# Designing a nanobody against a bacterial YHS domain-containing protein

Target sequence: MKGDENDPDEFSVVENKKIYFCCGSCVSKFDENQAYYIKAIPELQKKFTDAELKKIGVDKVELLEQRFCPIYPERIINPNSKTIEYKGKTIYLWSSSAARRWARDADRYYEEAVNAGILK

Starting nanobody, numbered sequentially along the chain like the target: EVQLVESGGGTVQPGGSLRLSCEVSGTDIIYYDNGWDRQAPGKQRELVATIIRFGRTEYADSVKGRFAISRDKDKNTVYLEMNNLKPEDTAVYYCDVELSVMGLRDRTRSWGQGTQVTVSS

Predicted starting complex, target first:
């Protein structure tokens, strides 16, 4: 029997606002660097005033050129994410699982990611 | 802020083809799943086609094999190619974007104003 796959308690709190996620891994990554993710996701920025964004530290964030994981494209990587070298380029990946998948077929994933606008 | 502008609608004979375009501004479509819905007079709005961020497409049964959704990330534009059009395809077609990032449960959705497609002999 399938149970409920969504935990209603999967959220983070920033400036007394709850931000709900589908899963714990997204909450964990968000909580690693809340300011980074709020900067990276314009729809999250809209939830906060300019004063709150400054208090969180959003104005001091420098985003990576790469935004999304090429293996899990809905996932946004951050400076502490896993990296792998590919033909002289540093590729950021969501997780160790993503790194293993990348390594099995790197050329194909790279080509797909460039076509999707995730990599250059 | 986020604005969607549909174009490419018009009147065509049965069996004809049209290409709809949806230019998106104020955001980047790669943050979103993209879709097309339609609403015929007196009927409920129905989903026509969806393209998710990995590029996987899904279609309503009534349009499978005849319609194709695509997007151009460089132009921030979503397309719907419509072939072998039938009178029952007559409707206002709406482009939409739905936020699909980081597993956020608040999936903000935005819609365009629509473009009329009329299929008549």
């Amino acid at each position: 029997m399938k149970g409920d796959e969504n935990d209603p308690d999967e959220f983070s709190v920033v400036e007394n606002k709850k931000i709900y996620f589908c899963c714990g891994s997204c909450v964990s990554k968000f909580d690693e660097n809340q300011a980074y993710y709020i900067k990276a996701i314009p729809e999250l920025q809209k939830k906060f005033t300019d004063a709150e964004l400054k208090k969180i530290g959003v104005d001091k964030v420098e985003l990576l050129e790469q935004r999304f994981c090429p293996i899990y494209p809905e996932r946004i990587i951050n400076p502490n994410s896993k990296t792998i070298e590919y033909k002289g380029k540093t590729i950021y990946l969501w997780s160790s699982s993503a790194a293993r998948r990348w390594a099995r077929d790197a050329d194909r994933y790279y080509e797909e990611a460039v076509n999707a606008g995730i990599l250059k | 802020e986020v604005q969607l502008v549909e174009s490419g609608g018009g009147t065509v004979q049965p069996g004809g083809s049209l290409r709809l375009s949806c230019e998106v501004s104020g955001t980047d479509i790669i943050y979103y799943d993209n879709g097309w819905d339609r609403q015929a007079p007196g009927k409920q709005r129905e989903l026509v086609a969806t393209i998710i961020r990995f590029g996987r497409t899904e279609y309503a049964d009534s349009v499978k094999g005849r319609f194709a959704i695509s997007r151009d990330k460089d132009k921030n534009t979503v397309y719907l190619e419509m072939n072998n059009l039938k009178p029952e395809d007559t409707a206002v077609y709406y482009c939409d974007v739905e936020l699909s990032v980081m597993g956020l449960r608040d999936r903000t959705r935005s819609w365009g104003q629509g473009t009329q497609v009329t299929v008549s002999s």

Every structure and binding outcome here is computed rather than measured.

## The CDR1 and CDR2 loops

Before we order a design with tyrosine 31 to tryptophan and arginine 53 to lysine, do these mutations hurt binding?

Prediction: Yes, binding suffers. In CDR1, Tyr31 hydrogen-bonds to the target's Arg67 and Ala40 backbone, whereas tryptophan only lies against that surface. In CDR2, Lys53 keeps target Pro73 and adds Phe68 and Glu74. Either mutation could be responsible, and the starting nanobody remains the parent sequence.

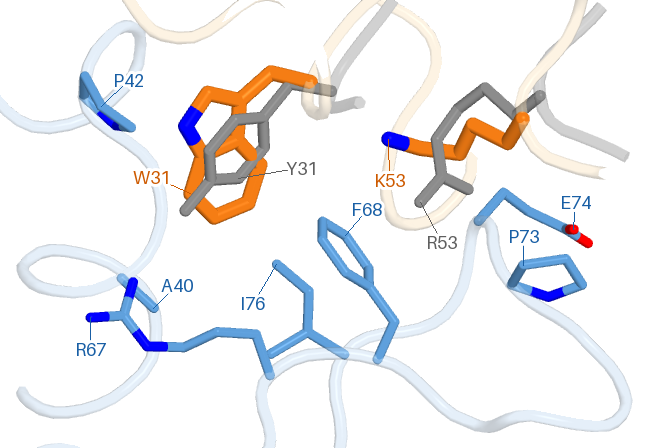
Tyrosine 31 to tryptophan and arginine 53 to lysine near target Ala40, Arg67 and Pro73, with old side chains gray, new ones orange and target residues blue. Throughout, dashed lines are the polar contacts of just the one model drawn; the text follows the consensus of the predictions, so the two can differ.

## CDR3 and its neighboring loops

With arginine 53 to lysine and leucine 104 to phenylalanine, is binding tightened or loosened?

Prediction: Loosened, by the look of it. Leu104 in CDR3 nestles among the target's hydrophobic Phe21, Ile41 and Leu44. Phenylalanine leaves the first two, and the backbone hydrogen bond from binder Gly103 to target Cys22 disappears. The ring may be too bulky, although Lys53 also loses target Pro73.

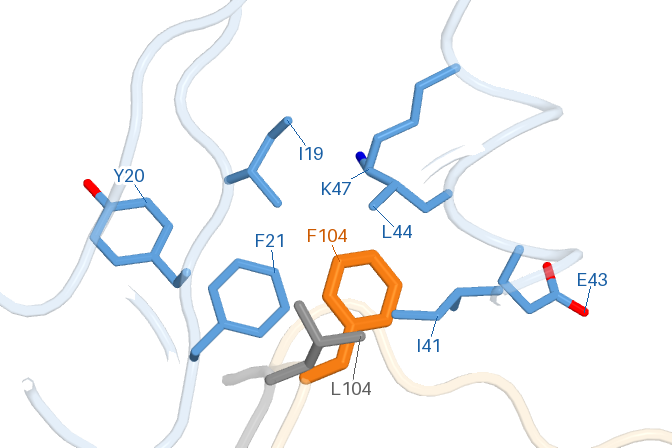
Leucine 104 to phenylalanine near target Phe21, Ile41 and Leu44.

What would you expect methionine 102 to isoleucine to do to binding?

Prediction: Probably weaken it greatly. Met102 reaches the target's Tyr37, Ile41, Arg75, Ile76 and Trp94, but with isoleucine no reliable complex emerges. A short, branched side chain probably cannot follow flexible methionine into that space.

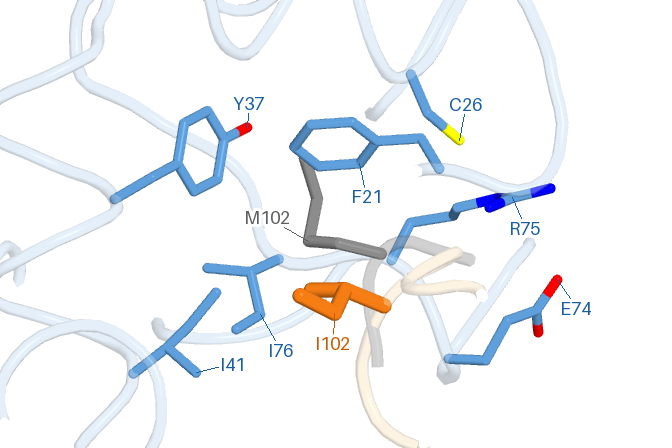
Methionine 102 to isoleucine near target Tyr37, Ile41 and Ile76.

Does a design with arginine 53 to serine and arginine 105 to tryptophan hurt binding?

Prediction: Yes, it does. Ser53 only grazes target Pro73, where arginine makes firm contact. Trp105 still lies along target Tyr20 and Phe21 but gives up arginine's hydrogen bonds to the target backbone at Asp7, Glu10 and Phe21. Either loss might matter.

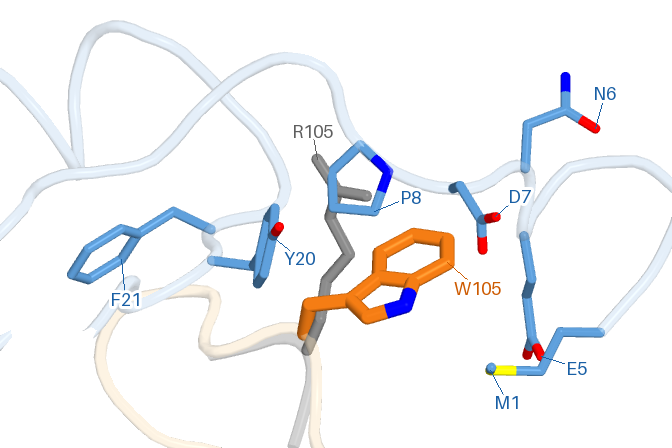
Arginine 105 to tryptophan near target Asp7, Tyr20 and Phe21.

Is binding tightened or loosened by glycine 55 to threonine?

Prediction: Tightened, it seems. Neither residue at this CDR2 position holds a steady target contact, though binder Tyr31 now rests against target Ala40. Threonine may stiffen the loop, but the contacts offer little explanation. This design becomes the parent sequence.

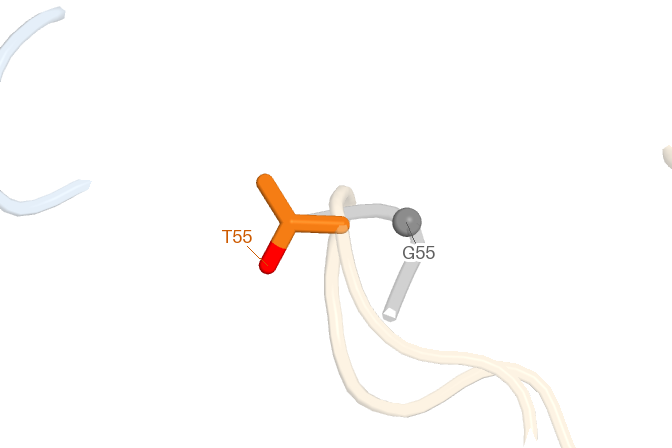
Glycine 55 to threonine, with no target residue close enough to draw.

What should valine 101 to isoleucine and aspartate 106 to valine do to binding, if anything?

Prediction: Probably weaken it greatly. Ile101 keeps target Ile41 and Phe68 and adds Ile76, but Val106 cannot form aspartate's salt bridge with target Lys47. Binder Gly103 also loses its bond to target Cys22. The missing charge is a plausible cause, though untested alone.

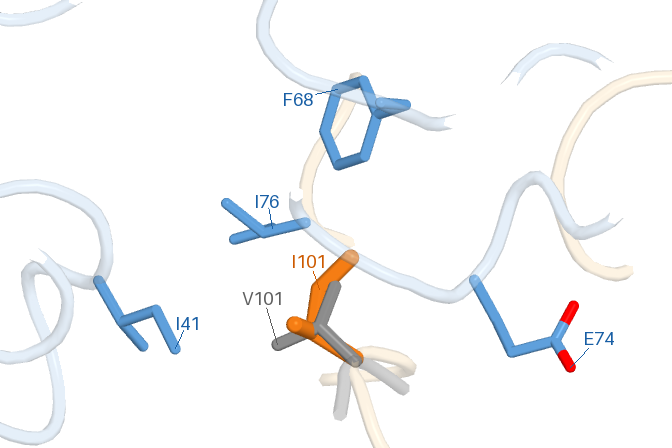
Valine 101 to isoleucine near target Ile41, Phe68 and Ile76.

## CDR1 beside the target's Glu43 and Arg67

Before we order aspartate 28 to glutamate with tyrosine 32 to phenylalanine, does the pair hurt binding?

Prediction: No, it actually helps. Phe32 leans on target Glu43 in place of tyrosine's hydrogen bond, and binder Thr27 now bonds to Glu43, perhaps compensating. Position 28 has no lasting contact before or after. The credit cannot be divided, and both mutations join the parent sequence.

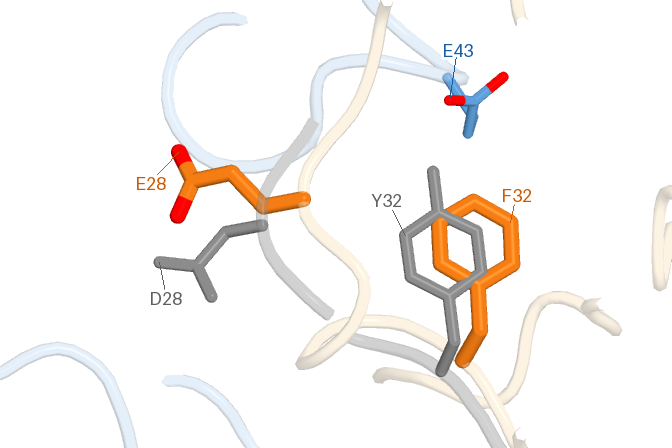
Tyrosine 32 to phenylalanine and aspartate 28 to glutamate, with target Glu43.

With tyrosine 31 to arginine, is binding tightened or loosened?

Prediction: Greatly loosened, by the look of it. Arginine keeps the bond to the target's Ala40 backbone but abandons Ile41, Phe68 and Ile76. It also brings a positive charge close to target Arg67, which likely repels it. Binder Gly26 loses its backbone hydrogen bond to target Lys46.

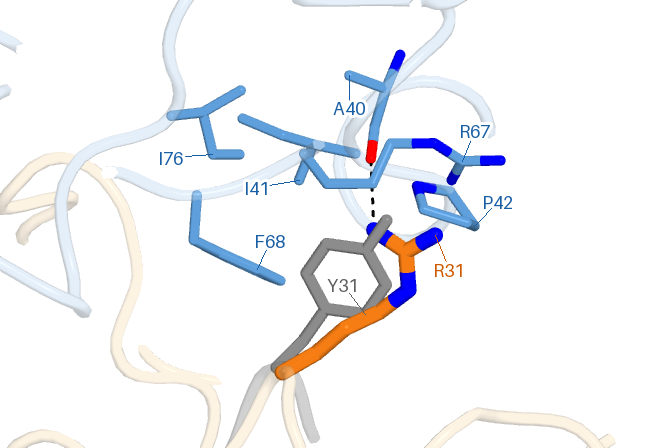
Tyrosine 31 to arginine near target Ala40, Arg67 and Phe68.

## The flanks of CDR3 and the base of CDR1

What would you expect from leucine 99 to phenylalanine with arginine 105 to phenylalanine?

Prediction: Probably much weaker binding. Phe99 keeps leucine's contact with target Glu43 and adds Ile41. Phe105 holds target Tyr20 but loses both the packing and the hydrogen bond with Phe21. A rigid, uncharged ring may suit this acidic neighborhood poorly, though Phe99 could contribute.

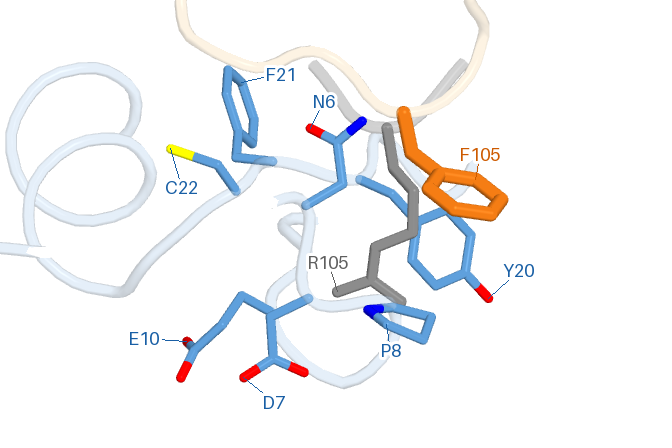
Arginine 105 to phenylalanine near target Asp7, Glu10, Tyr20 and Phe21.

Does asparagine 34 to threonine hurt binding?

Prediction: No, it is essentially neutral. Neither side chain at this CDR1 position steadily touches the target, so little is at stake. The parent sequence keeps asparagine.

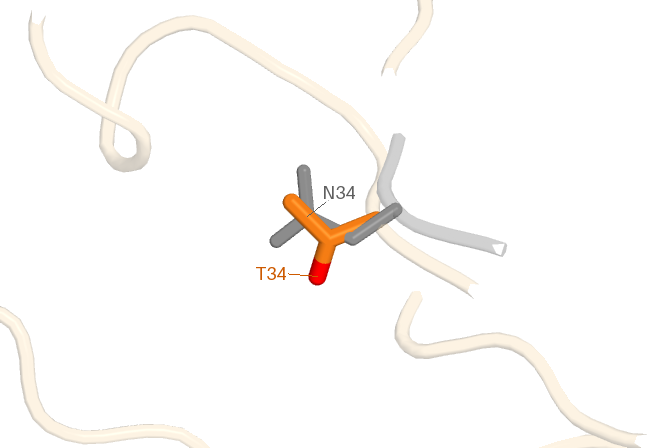
Asparagine 34 to threonine, with no target residue close enough to draw.

Is binding tightened or loosened by arginine 105 to lysine?

Prediction: Seemingly neither. Lysine loses the hydrogen bond to target Phe21 but still lies along Tyr20 and Phe21, keeps the backbone pairing with Tyr20 and adds Cys22. A long, positive side chain appears sufficient. The parent sequence retains arginine.

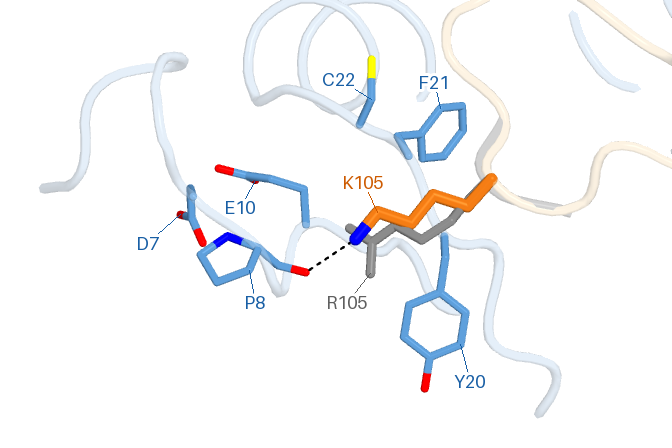
Arginine 105 to lysine near target Tyr20, Phe21 and Cys22.

What should leucine 99 to histidine and leucine 104 to phenylalanine do to binding?

Prediction: Probably weaken it greatly. The leucines rest on target Glu43 and on the Phe21, Ile41 and Leu44 patch, respectively. With rings in both places, the nanobody finds no convincing placement. Crowding is possible, but there are no dependable new contacts to show it.

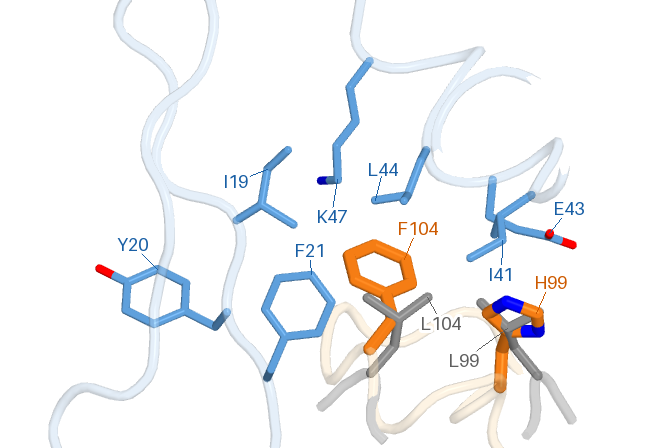
Leucine 104 to phenylalanine and leucine 99 to histidine near target Phe21, Glu43 and Leu44.

## The loops around the target's Phe68 and Ile41

Before we order tyrosine 31 to valine with arginine 53 to leucine, does this design hurt binding?

Prediction: No, it actually helps. Val31 gives up tyrosine's hydrogen bonds and only brushes the target, while Leu53 trades a bond to the target's Pro73 backbone for contact with Glu74. Binder Glu28 now forms a salt bridge with target Arg67, binder Ile30 settles against that arginine, and binder Phe54 reaches target Gly117. Smaller side chains may let the loops reseat. Both mutations enter the parent sequence, with neither credited alone.

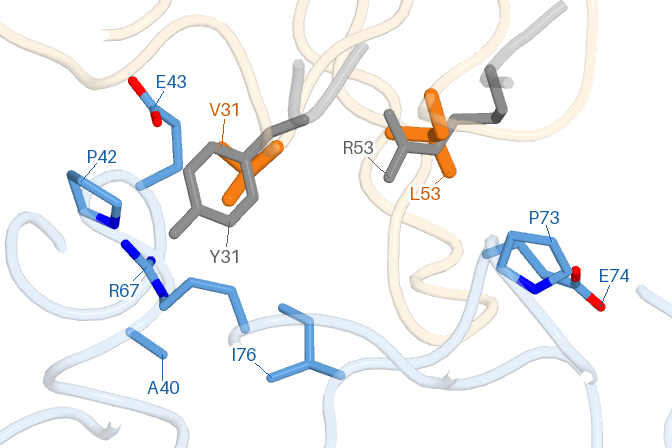
Tyrosine 31 to valine and arginine 53 to leucine near target Ala40, Arg67 and Glu74.

With valine 31 to proline, is binding tightened or loosened?

Prediction: Greatly loosened, it seems. Proline touches target Phe68, which valine does not, but binder Ile30 loses target Arg67 and Phe68, and binder Gly26 loses target Lys46. Proline's constrained backbone probably reshapes CDR1.

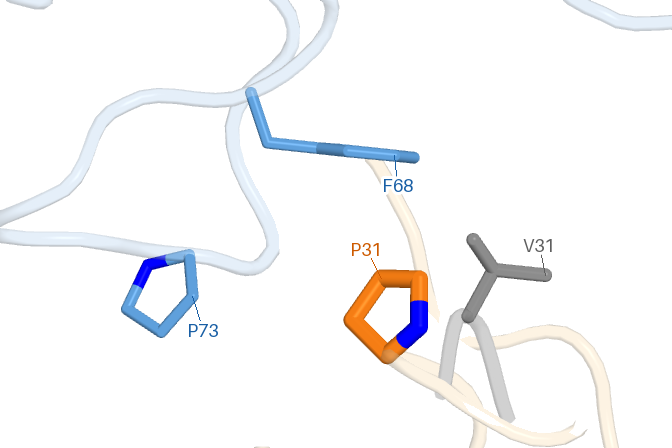
Valine 31 to proline near target Phe68 and Pro73, with the old binder laid onto the new pose.

What would you expect glycine 26 to proline and leucine 104 to phenylalanine to do?

Prediction: Probably weaken binding greatly. No trustworthy arrangement replaces Gly26's bond to target Lys46 and Leu104's hydrophobic fit. Proline may distort CDR1, and every design carrying Phe104 fares worse, though always with a second mutation.

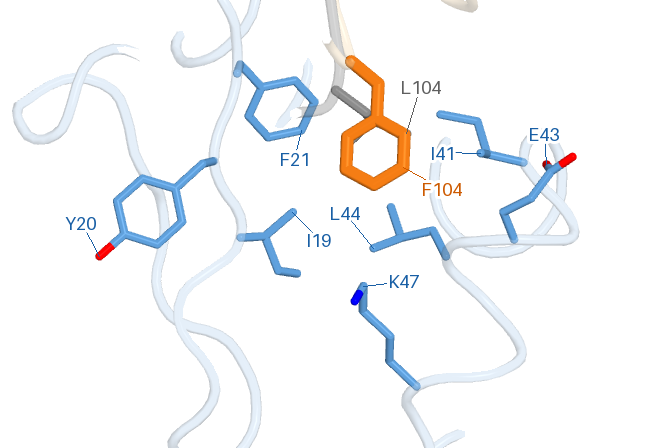
Leucine 104 to phenylalanine near target Phe21, Ile41 and Leu44.

Does valine 101 to tyrosine hurt binding?

Prediction: Yes, binding suffers badly. Val101 in CDR3 fits among target Ile41, Phe68 and Ile76, whereas tyrosine yields no credible complex. The space is probably too small for its ring.

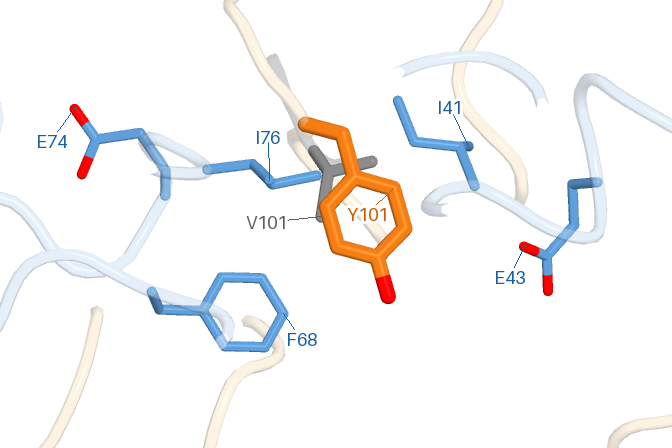
Valine 101 to tyrosine near target Ile41, Phe68 and Ile76.

Is binding tightened or loosened by isoleucine 30 to arginine?

Prediction: Greatly loosened, by the look of it. Ile30 lies against target Arg67 and Phe68. Arginine keeps Phe68 and bonds to the target's Gly117 backbone but leaves Arg67, possibly repelled. Binder Gly26 and Thr27 also lose their bonds to target Lys46 and Glu43.

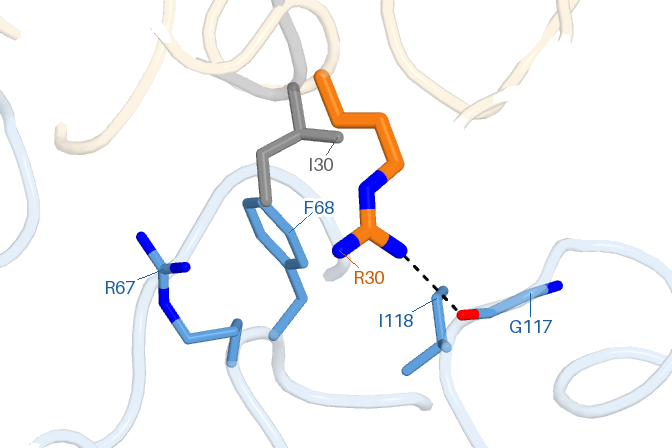
Isoleucine 30 to arginine near target Arg67, Phe68 and Gly117.

## What this target wants from a binder

The best design carries Glu28, Val31, Phe32, Leu53 and Thr55. It is predicted to bind far better than the start, with a confidently modelled interface.

Final sequence: EVQLVESGGGTVQPGGSLRLSCEVSGTEIIVFDNGWDRQAPGKQRELVATIILFTRTEYADSVKGRFAISRDKDKNTVYLEMNNLKPEDTAVYYCDVELSVMGLRDRTRSWGQGTQVTVSS

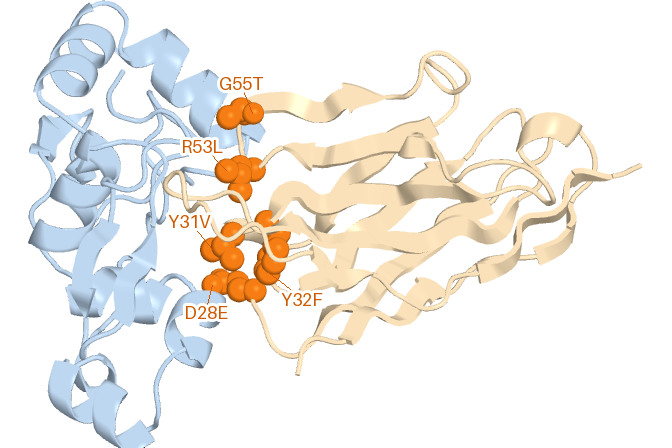
The whole final complex, with the target pale blue, the binder pale orange and side chains that differ from the start as orange spheres.

The predictions favor an unchanged CDR3 core: small, hydrophobic Val101 against target Ile41, Phe68 and Ile76, flexible Met102 toward target Tyr37 and Trp94, and Leu104 on target Phe21 and Leu44. Binder Gly103 and Arg105 pair with the target backbone, and position 105 accepts either arginine or lysine. Acidic Asp106 complements target Lys47.

In CDR1, they favor hydrophobic Ile30 and acidic Glu28 beside target Arg67, with Gly26 and Thr27 bonded to target Lys46 and Glu43. Compact Val31 does well together with Leu53, and CDR2 prefers threonine to glycine at 55.

They argue against arginine at 30 or 31, proline at 31, tyrosine at 101 and isoleucine at 102. Rings at 99, 104 or 105, proline at 26 and loss of the charge at 106 also look unfavorable, though each is seen only alongside another mutation.